Biochemist: The site's most distinctive residue is a tryptophan at the very end of the target, a phage head-tail adapter protein from Clostridia.

The target sequence is MLFKDTIELVSVITTKDEDGFPVTTEIKRQVFADKKSVRQSEFYQAALQNINLELMFDVRTVDYQEEKLLDYEGKRYKIVRTYDKDGEMTELICSRLESW

The starting antibody Fv is VH: QVQLVQSGGEVKKPGASVKVSCKASGYTFTSYLISWVRQAPGQGLEWMGWINPNSGNTNYEQKFQGRVTMTTDTSTGTAYMELRSLTSDDTAVYYCARGFQKYDGNFPDAGLGVWGQGTTVTVSS VL: DIQLTQSPDSLAVSLGERATINCKSSQSLDNVYVDKNLLAWYQQKPGQPPKLLIYWASDRLSGVPDRFSGSGSGTDFTLTISSLQAEDVAVYYCQQGKSKTVTFGGGTKVDIK

A model of the two together, with the target as the first chain:
Amino acid sequence: MLFKDTIELVSVITTKDEDGFPVTTEIKRQVFADKKSVRQSEFYQAALQNINLELMFDVRTVDYQEEKLLDYEGKRYKIVRTYDKDGEMTELICSRLESW
Amino acid sequence: QVQLVQSGGEVKKPGASVKVSCKASGYTFTSYLISWVRQAPGQGLEWMGWINPNSGNTNYEQKFQGRVTMTTDTSTGTAYMELRSLTSDDTAVYYCARGFQKYDGNFPDAGLGVWGQGTTVTVSS
Amino acid sequence: DIQLTQSPDSLAVSLGERATINCKSSQSLDNVYVDKNLLAWYQQKPGQPPKLLIYWASDRLSGVPDRFSGSGSGTDFTLTISSLQAEDVAVYYCQQGKSKTVTFGGGTKVDIK
């Protein structure tokens, strides 16, 4: 299996400060990925729900730990849907995350 | 101990301006947004806007756009809210409040964890 | 604009009984970064500032009694006081933090029956 890209899978852990308020820390894991175009049918279906799908990635299922965010080429993406193709590969279907 | 201490109550005439101060202590002032919230007598809470003390950027509720100015003095750890062209409808208790977590451009601040004691502003002729 | 509608406007509950307050949002309050709903609950007693009780819909702030719990997701949220105490007489507000503009619910006054 040959991957042409890498992505950073992003998860967030939350701890508490001295006053009991949450503190968030990002954990990033770099994994190999194969970048793919969004299928026309998926793009159309998501657009009906006002979701603008932008990218898809194939990753090894063992490398995916149900993260909801990833970084690719300096941009952050929301993982809108996943699809386990055959137990070895997982498709990550992504939209661009708006910054706050 | 994180604390916000506000300036004292004020009585104003219609058409005047008021500037309320909010002195922060016990934390890194520039790391958290400061919101201003008011409450008219017997009424609910009304968000007026927030300021990012690190950048000076503000976001005002549409109702107050053009009448409110929020500023900070980072050397003293103090936030200010000025409301202009006062009417009797502006009679309220004015609160400053800090977000419950550090500001991060990737994540909005969902709640107001630390509140000042409130400043009563009375607008009467 | 995200609007929040609280119900009921007022509520009278016997000491030791359950109080339930609802908050409905005009839009989903989910957030993928923390995987939480950005809804907070506040308690306000007369002459005092609001006090944060619950953040992220269900996370209780340290020092808040266990009888306070938050639940719900998406657009429908609930604050529950499992066994009402005399000191719980107050007005309760929900607040959304998903958009850059903050909004509050209209409040729910809780009294002893």

Structural biologist: Numbering runs sequentially along each chain, so that tryptophan is target W100. All structures and effects here come from computation, not experiment.

Biochemist: The first candidate is light-chain K98P, in CDR-L3, where the lysine grazes target W100. Is it predicted to lose affinity?

Structural biologist: Yes, a great deal. Proline grazes W100 too, so the contacts don't explain it; its rigid backbone may distort the loop.

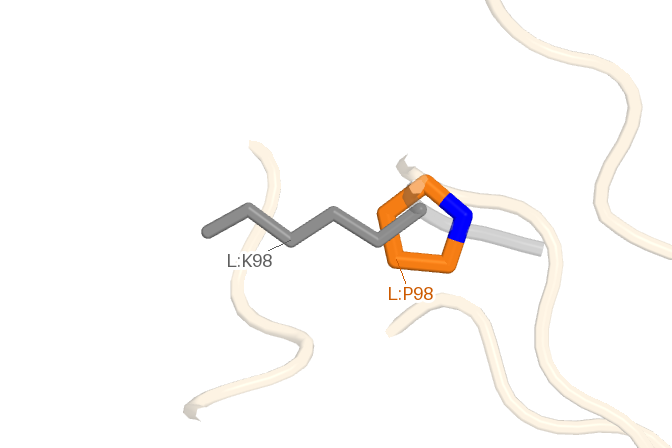
Light-chain K98P, with the old side chain gray and the new orange; target residues, blue in these close-ups, are too distant to appear. The close-ups each come from a single predicted structure, whose polar contacts are dashed; some don't hold up in repeat predictions, and the text doesn't count them.

Biochemist: Light-chain Y33, in CDR-L1, lies against target V12, E26 and L69 and hydrogen-bonds to E26. After Y33E, does the modelled binder attach better?

Structural biologist: No, far less well, and no reliable pose emerges. Losing the ring probably uncovers a hydrophobic patch, and the new carboxylate may repel E26.

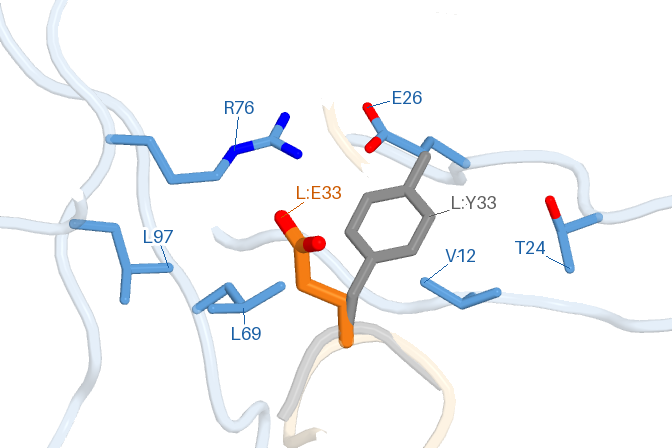
Light-chain Y33E, with target V12, E26 and L69.

Biochemist: Light-chain L61, in CDR-L2, rests on target F21. Give me a call on L61F: keep, cut or indifferent?

Structural biologist: Keep; predicted binding improves, so this becomes the working design. Phenylalanine covers target G20 as well as F21, and light-chain Y33 picks up target T24. A flat hydrophobic ring probably suits the surface that glycine leaves open.

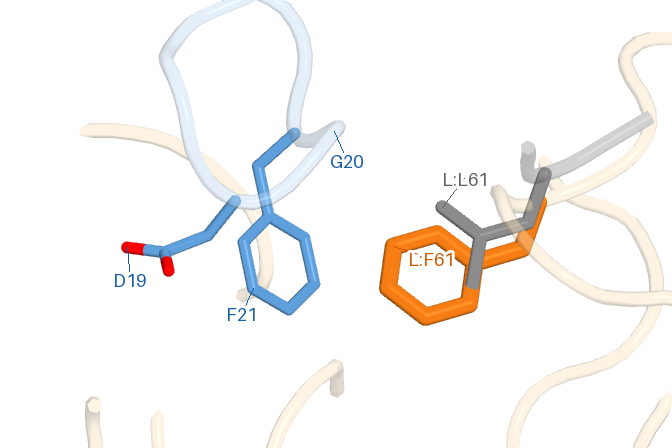
Light-chain L61F, with target D19, G20 and F21.

Biochemist: Next come light-chain W56Q, R60W and S99R. W56 sits on target T14 and P22, while R60 brushes target K16 and S99 brushes W100. Is less affinity expected than for the working design?

Structural biologist: Yes, much less. Q56 only skims T14, W60 makes a backbone hydrogen bond to K16, and R99 still brushes W100. Heavy-chain F100 loses target F21, and light-chain Y33 loses T24. I suspect the missing ring over P22, but no change is isolated.

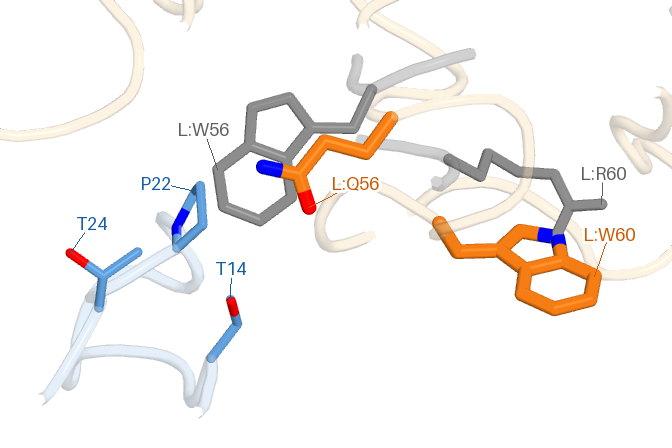
Light-chain W56Q and R60W, with target T14, P22 and T24.

Biochemist: Light-chain D30, in CDR-L1, has no consistent target contact. How does D30Y affect the computed favourability of binding?

Structural biologist: It goes up, and Y30 joins the working design. The tyrosine only just reaches target K68, which hardly explains the gain.

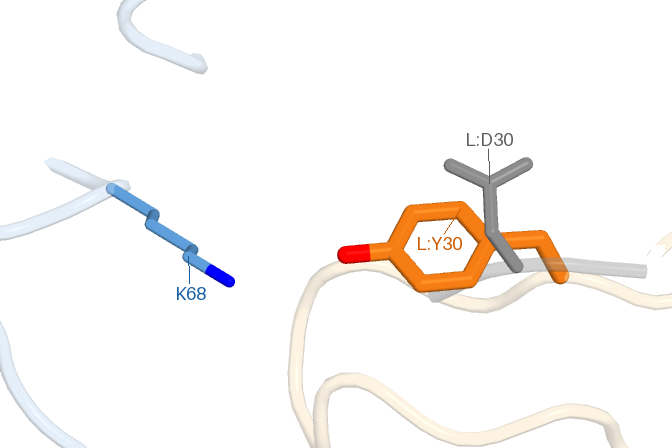
Light-chain D30Y, with target K68.

Biochemist: Heavy-chain N106, in CDR-H3, grazes target S99. Which way does predicted affinity move with N106Y?

Structural biologist: Downward, although tyrosine settles against target R76, L97 and S99. The added contact leaves the loss unexplained, and N106 stays.

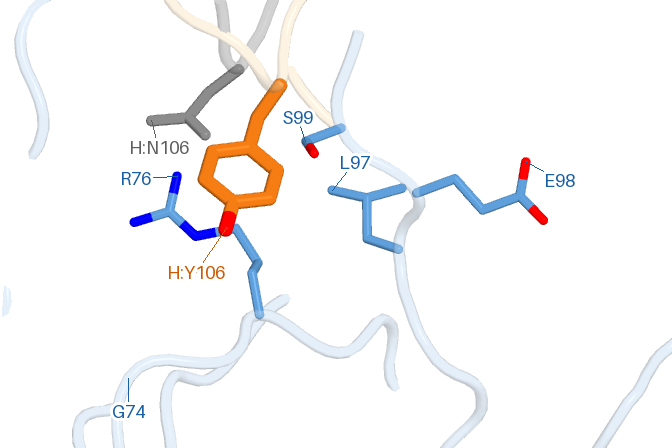
Heavy-chain N106Y, with target R76, L97 and S99.

Biochemist: Heavy-chain F100, also in CDR-H3, presses on target F21 and P22. Does F100P lose affinity in the model?

Structural biologist: Yes, heavily. Proline holds no lasting contact, and heavy-chain Y103 and P108 leave target W100. Heavy-chain F107 reaches W100, heavy-chain A110 reaches P22, and light-chain Y30 hydrogen-bonds to K68, but these don't compensate. Proline probably both uncovers the hydrophobic patch and reshapes the loop.

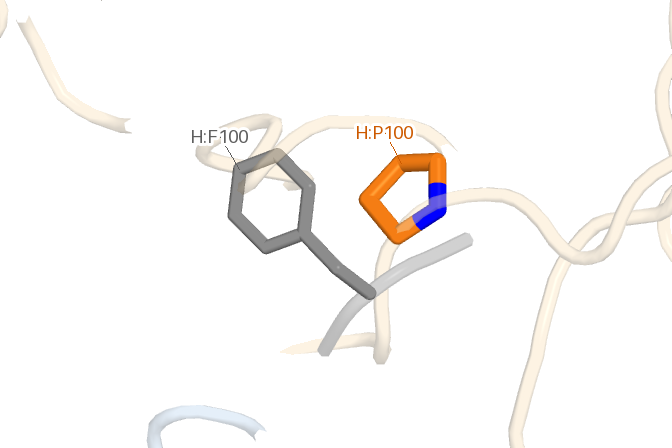
Heavy-chain F100P, with the old binder laid onto the new pose and no target residue near enough to draw.

Biochemist: Take heavy-chain F100L, Q101T and F107L. F100 covers target F21 and P22, Q101 skims P22, and F107 skims T24. Is attachment predicted to be better?

Structural biologist: No, about as before, so the working design stands. L100 keeps both contacts, T101 packs against P22, and L107 brushes W100. Heavy-chain N106 gains hydrogen bonds to target E26 and R76. Leucine seems hydrophobic enough to stand in for phenylalanine at heavy-chain 100.

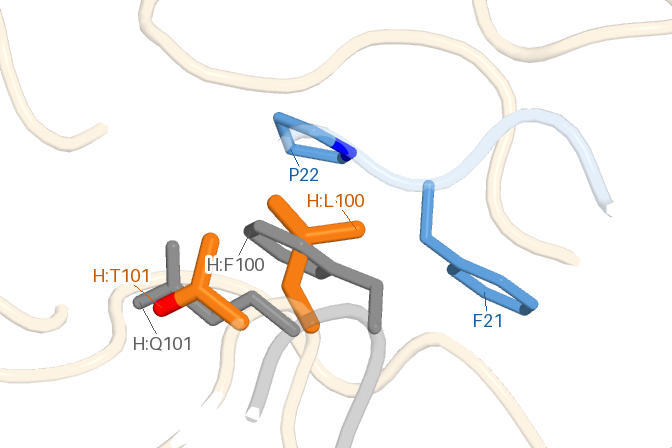
Heavy-chain F100L and Q101T, with target F21 and P22.

Biochemist: Now heavy-chain Y103S with light-chain Y33N and Y55W. Y103 contacts target W100, Y33 contacts V12 and E26, and Y55, in the framework, contacts P22. What's your call?

Structural biologist: Cut; predicted binding is far worse, with no trustworthy pose. Two rings give way to small polar groups and a third grows. Blame can't be divided, though this fits the earlier sensitivity of Y33.

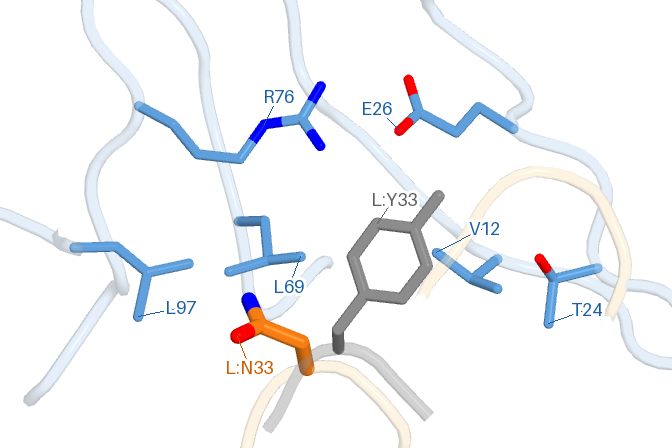
Light-chain Y33N, with the variant laid onto the earlier design's pose beside target V12, E26 and L69.

Biochemist: Consider heavy-chain G105Q and P108V with light-chain F61Y. G105 shares a backbone hydrogen bond with target W100, P108 leans on W100, and F61 covers G20 and F21. Does this candidate retain less modelled affinity?

Structural biologist: Yes, far less. Q105 merely grazes target S99 and W100, V108 disengages, and Y61 holds only F21. Heavy-chain F107 gains W100, while heavy-chain N106 hydrogen-bonds to E26 and light-chain Y30 to K68. Each changed position loses a contact, so any could be responsible.

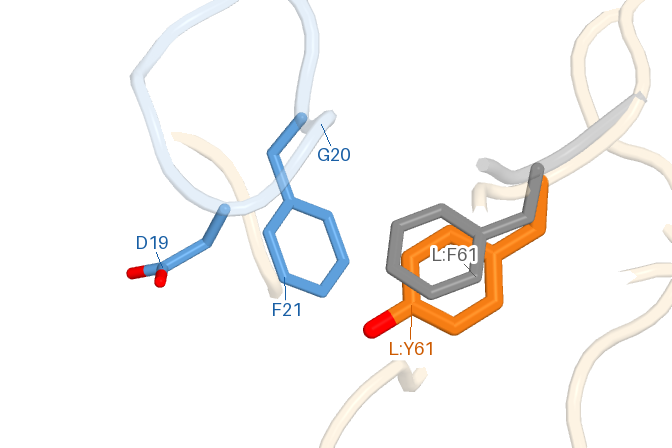
Light-chain F61Y, with target D19, G20 and F21.

Biochemist: What about heavy-chain P108F with light-chain R60D and K100M? P108 and K100 flank target W100, and R60 brushes K16. What happens to the computed favourability of binding?

Structural biologist: It drops sharply. F108 hardly reaches W100, M100 keeps that contact, and D60 makes a backbone hydrogen bond to K16. Light-chain Y30 hydrogen-bonds to K68, but light-chain F61 loses G20. Proline may shape CDR-H3 around the tryptophan, though both of its replacements come with other changes.

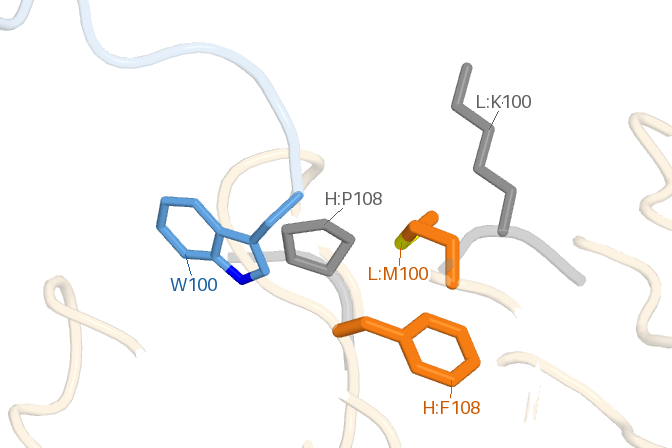
Heavy-chain P108F and light-chain K100M, with target W100.

Biochemist: Light-chain V34, in CDR-L1, lightly touches target T14 and T24. Where does predicted affinity go with V34I?

Structural biologist: Steeply downward. Isoleucine keeps those faint contacts and adds one with target V12, which explains little. Perhaps the extra carbon crowds the loop carrying light-chain Y33.

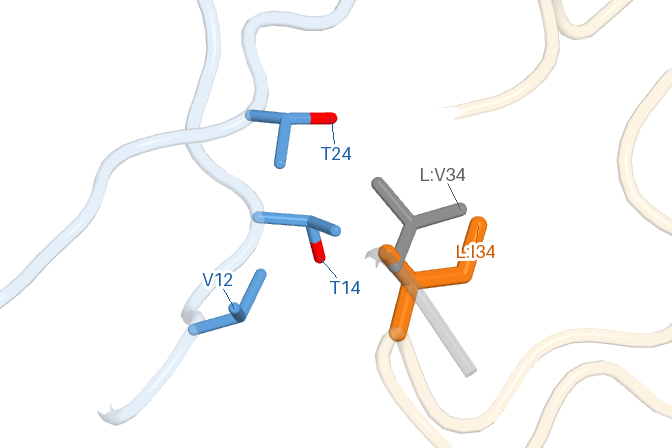
Light-chain V34I, with target V12, T14 and T24.

Biochemist: Here are heavy-chain F100L and Q101T again, with heavy-chain G105E. The old residues cover target F21 and P22, skim P22, and hydrogen-bond to the W100 backbone, respectively. Is affinity predicted to be lost?

Structural biologist: No, it is gained, and all three enter the working design. L100 and T101 pack as they did earlier, while E105 gives up the hydrogen bond and brushes target E98 and S99. Heavy-chain N106 now lies against target R76, and heavy-chain F107 against T24. The loop may seat better, but G105E can't take sole credit, since the earlier candidate also carries F107L.

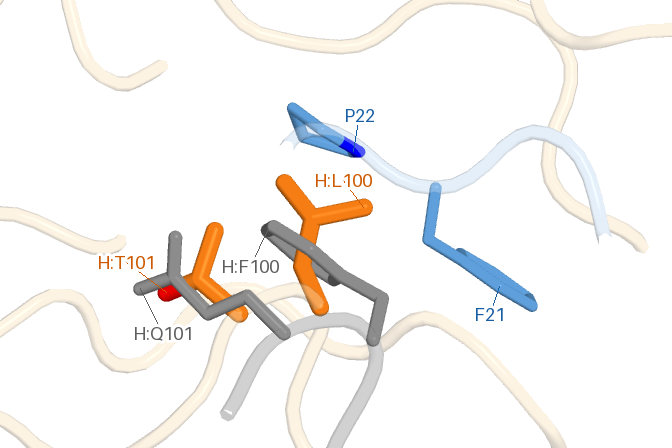
Heavy-chain F100L and Q101T, with target F21 and P22.

Biochemist: Heavy-chain D104 sits near the like charge of target E26. Does the modelled binder attach better after D104N?

Structural biologist: No, much the same, so D104 remains. Asparagine makes no persistent contact, and light-chain V32 loses target L69. The repulsion may be weak, or its relief offset by that loss.

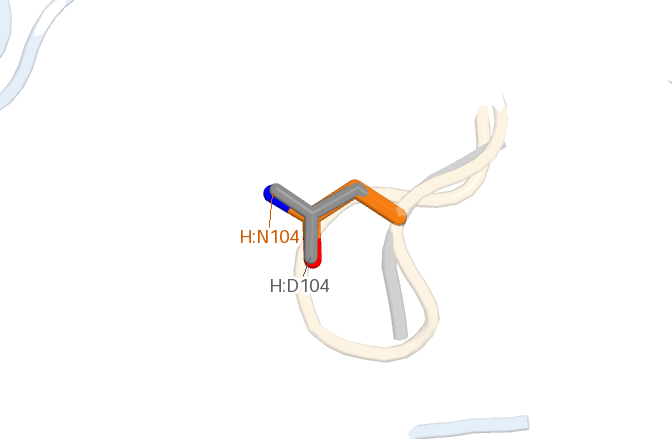
Heavy-chain D104N, with no target residue near enough to draw.

Biochemist: Take heavy-chain N106Y and F107L with light-chain N37D. N106 contacts target R76, F107 contacts T24, and N37 has no regular partner. Keep, cut or indifferent?

Structural biologist: Indifferent; predicted binding is flat, and nothing carries forward. Y106 spans target R76, L97 and E98, while D37 stays unengaged. Heavy-chain D104, E105 and L107 make backbone hydrogen bonds to W100, and light-chain V32 gains L97. But heavy-chain A110 loses W100, light-chain Y33 loses T24, and light-chain F61 loses G20, so the effects may cancel.

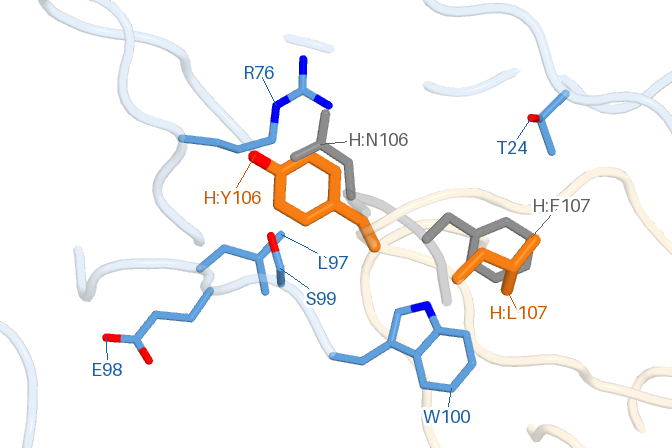
Heavy-chain N106Y and F107L, with target T24, R76, L97 and W100.

Biochemist: Which design comes out best overall?

Structural biologist: The one with light-chain D30Y and L61F and heavy-chain F100L, Q101T and G105E. It is predicted to bind far better than the start, with a confidently modelled interface.

Its sequence is VH: QVQLVQSGGEVKKPGASVKVSCKASGYTFTSYLISWVRQAPGQGLEWMGWINPNSGNTNYEQKFQGRVTMTTDTSTGTAYMELRSLTSDDTAVYYCARGLTKYDENFPDAGLGVWGQGTTVTVSS VL: DIQLTQSPDSLAVSLGERATINCKSSQSLYNVYVDKNLLAWYQQKPGQPPKLLIYWASDRFSGVPDRFSGSGSGTDFTLTISSLQAEDVAVYYCQQGKSKTVTFGGGTKVDIK

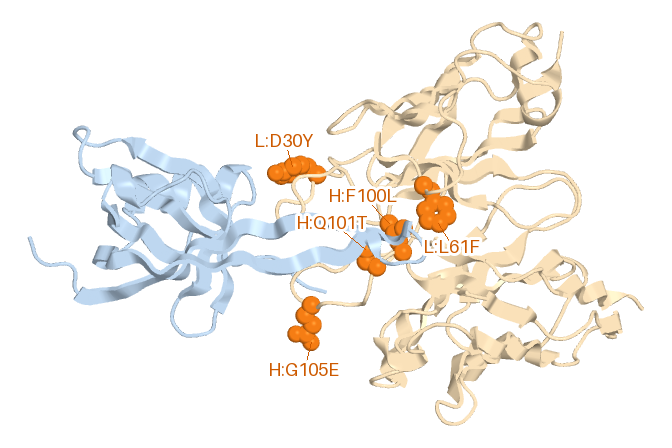
The final complex, with the target pale blue, the binder pale orange, and side chains that differ from the start as orange spheres.

Biochemist: So what does this target want from a binder?

Structural biologist: The predictions favor covering three areas. Target W100 is enclosed by rings and nonpolar groups from heavy-chain W50, Y103, P108 and A110 and light-chain K100. The target's G20, F21 and P22 suit phenylalanine at light-chain 61, leucine or phenylalanine at heavy-chain 100, and aromatics at light-chain 55 and 56. Target V12, E26 and L69 suit light-chain Y33, which supplies both a ring and a hydrogen bond. Nearby, target K68 takes a salt bridge from light-chain D35 and, in the final model, a hydrogen bond from light-chain Y30.

They disfavor proline at heavy-chain 100 or light-chain 98, polar replacements for light-chain Y33, and even the small step to isoleucine at light-chain 34. Replacing light-chain W56 or heavy-chain P108 also looks risky, though that evidence comes only from combined changes.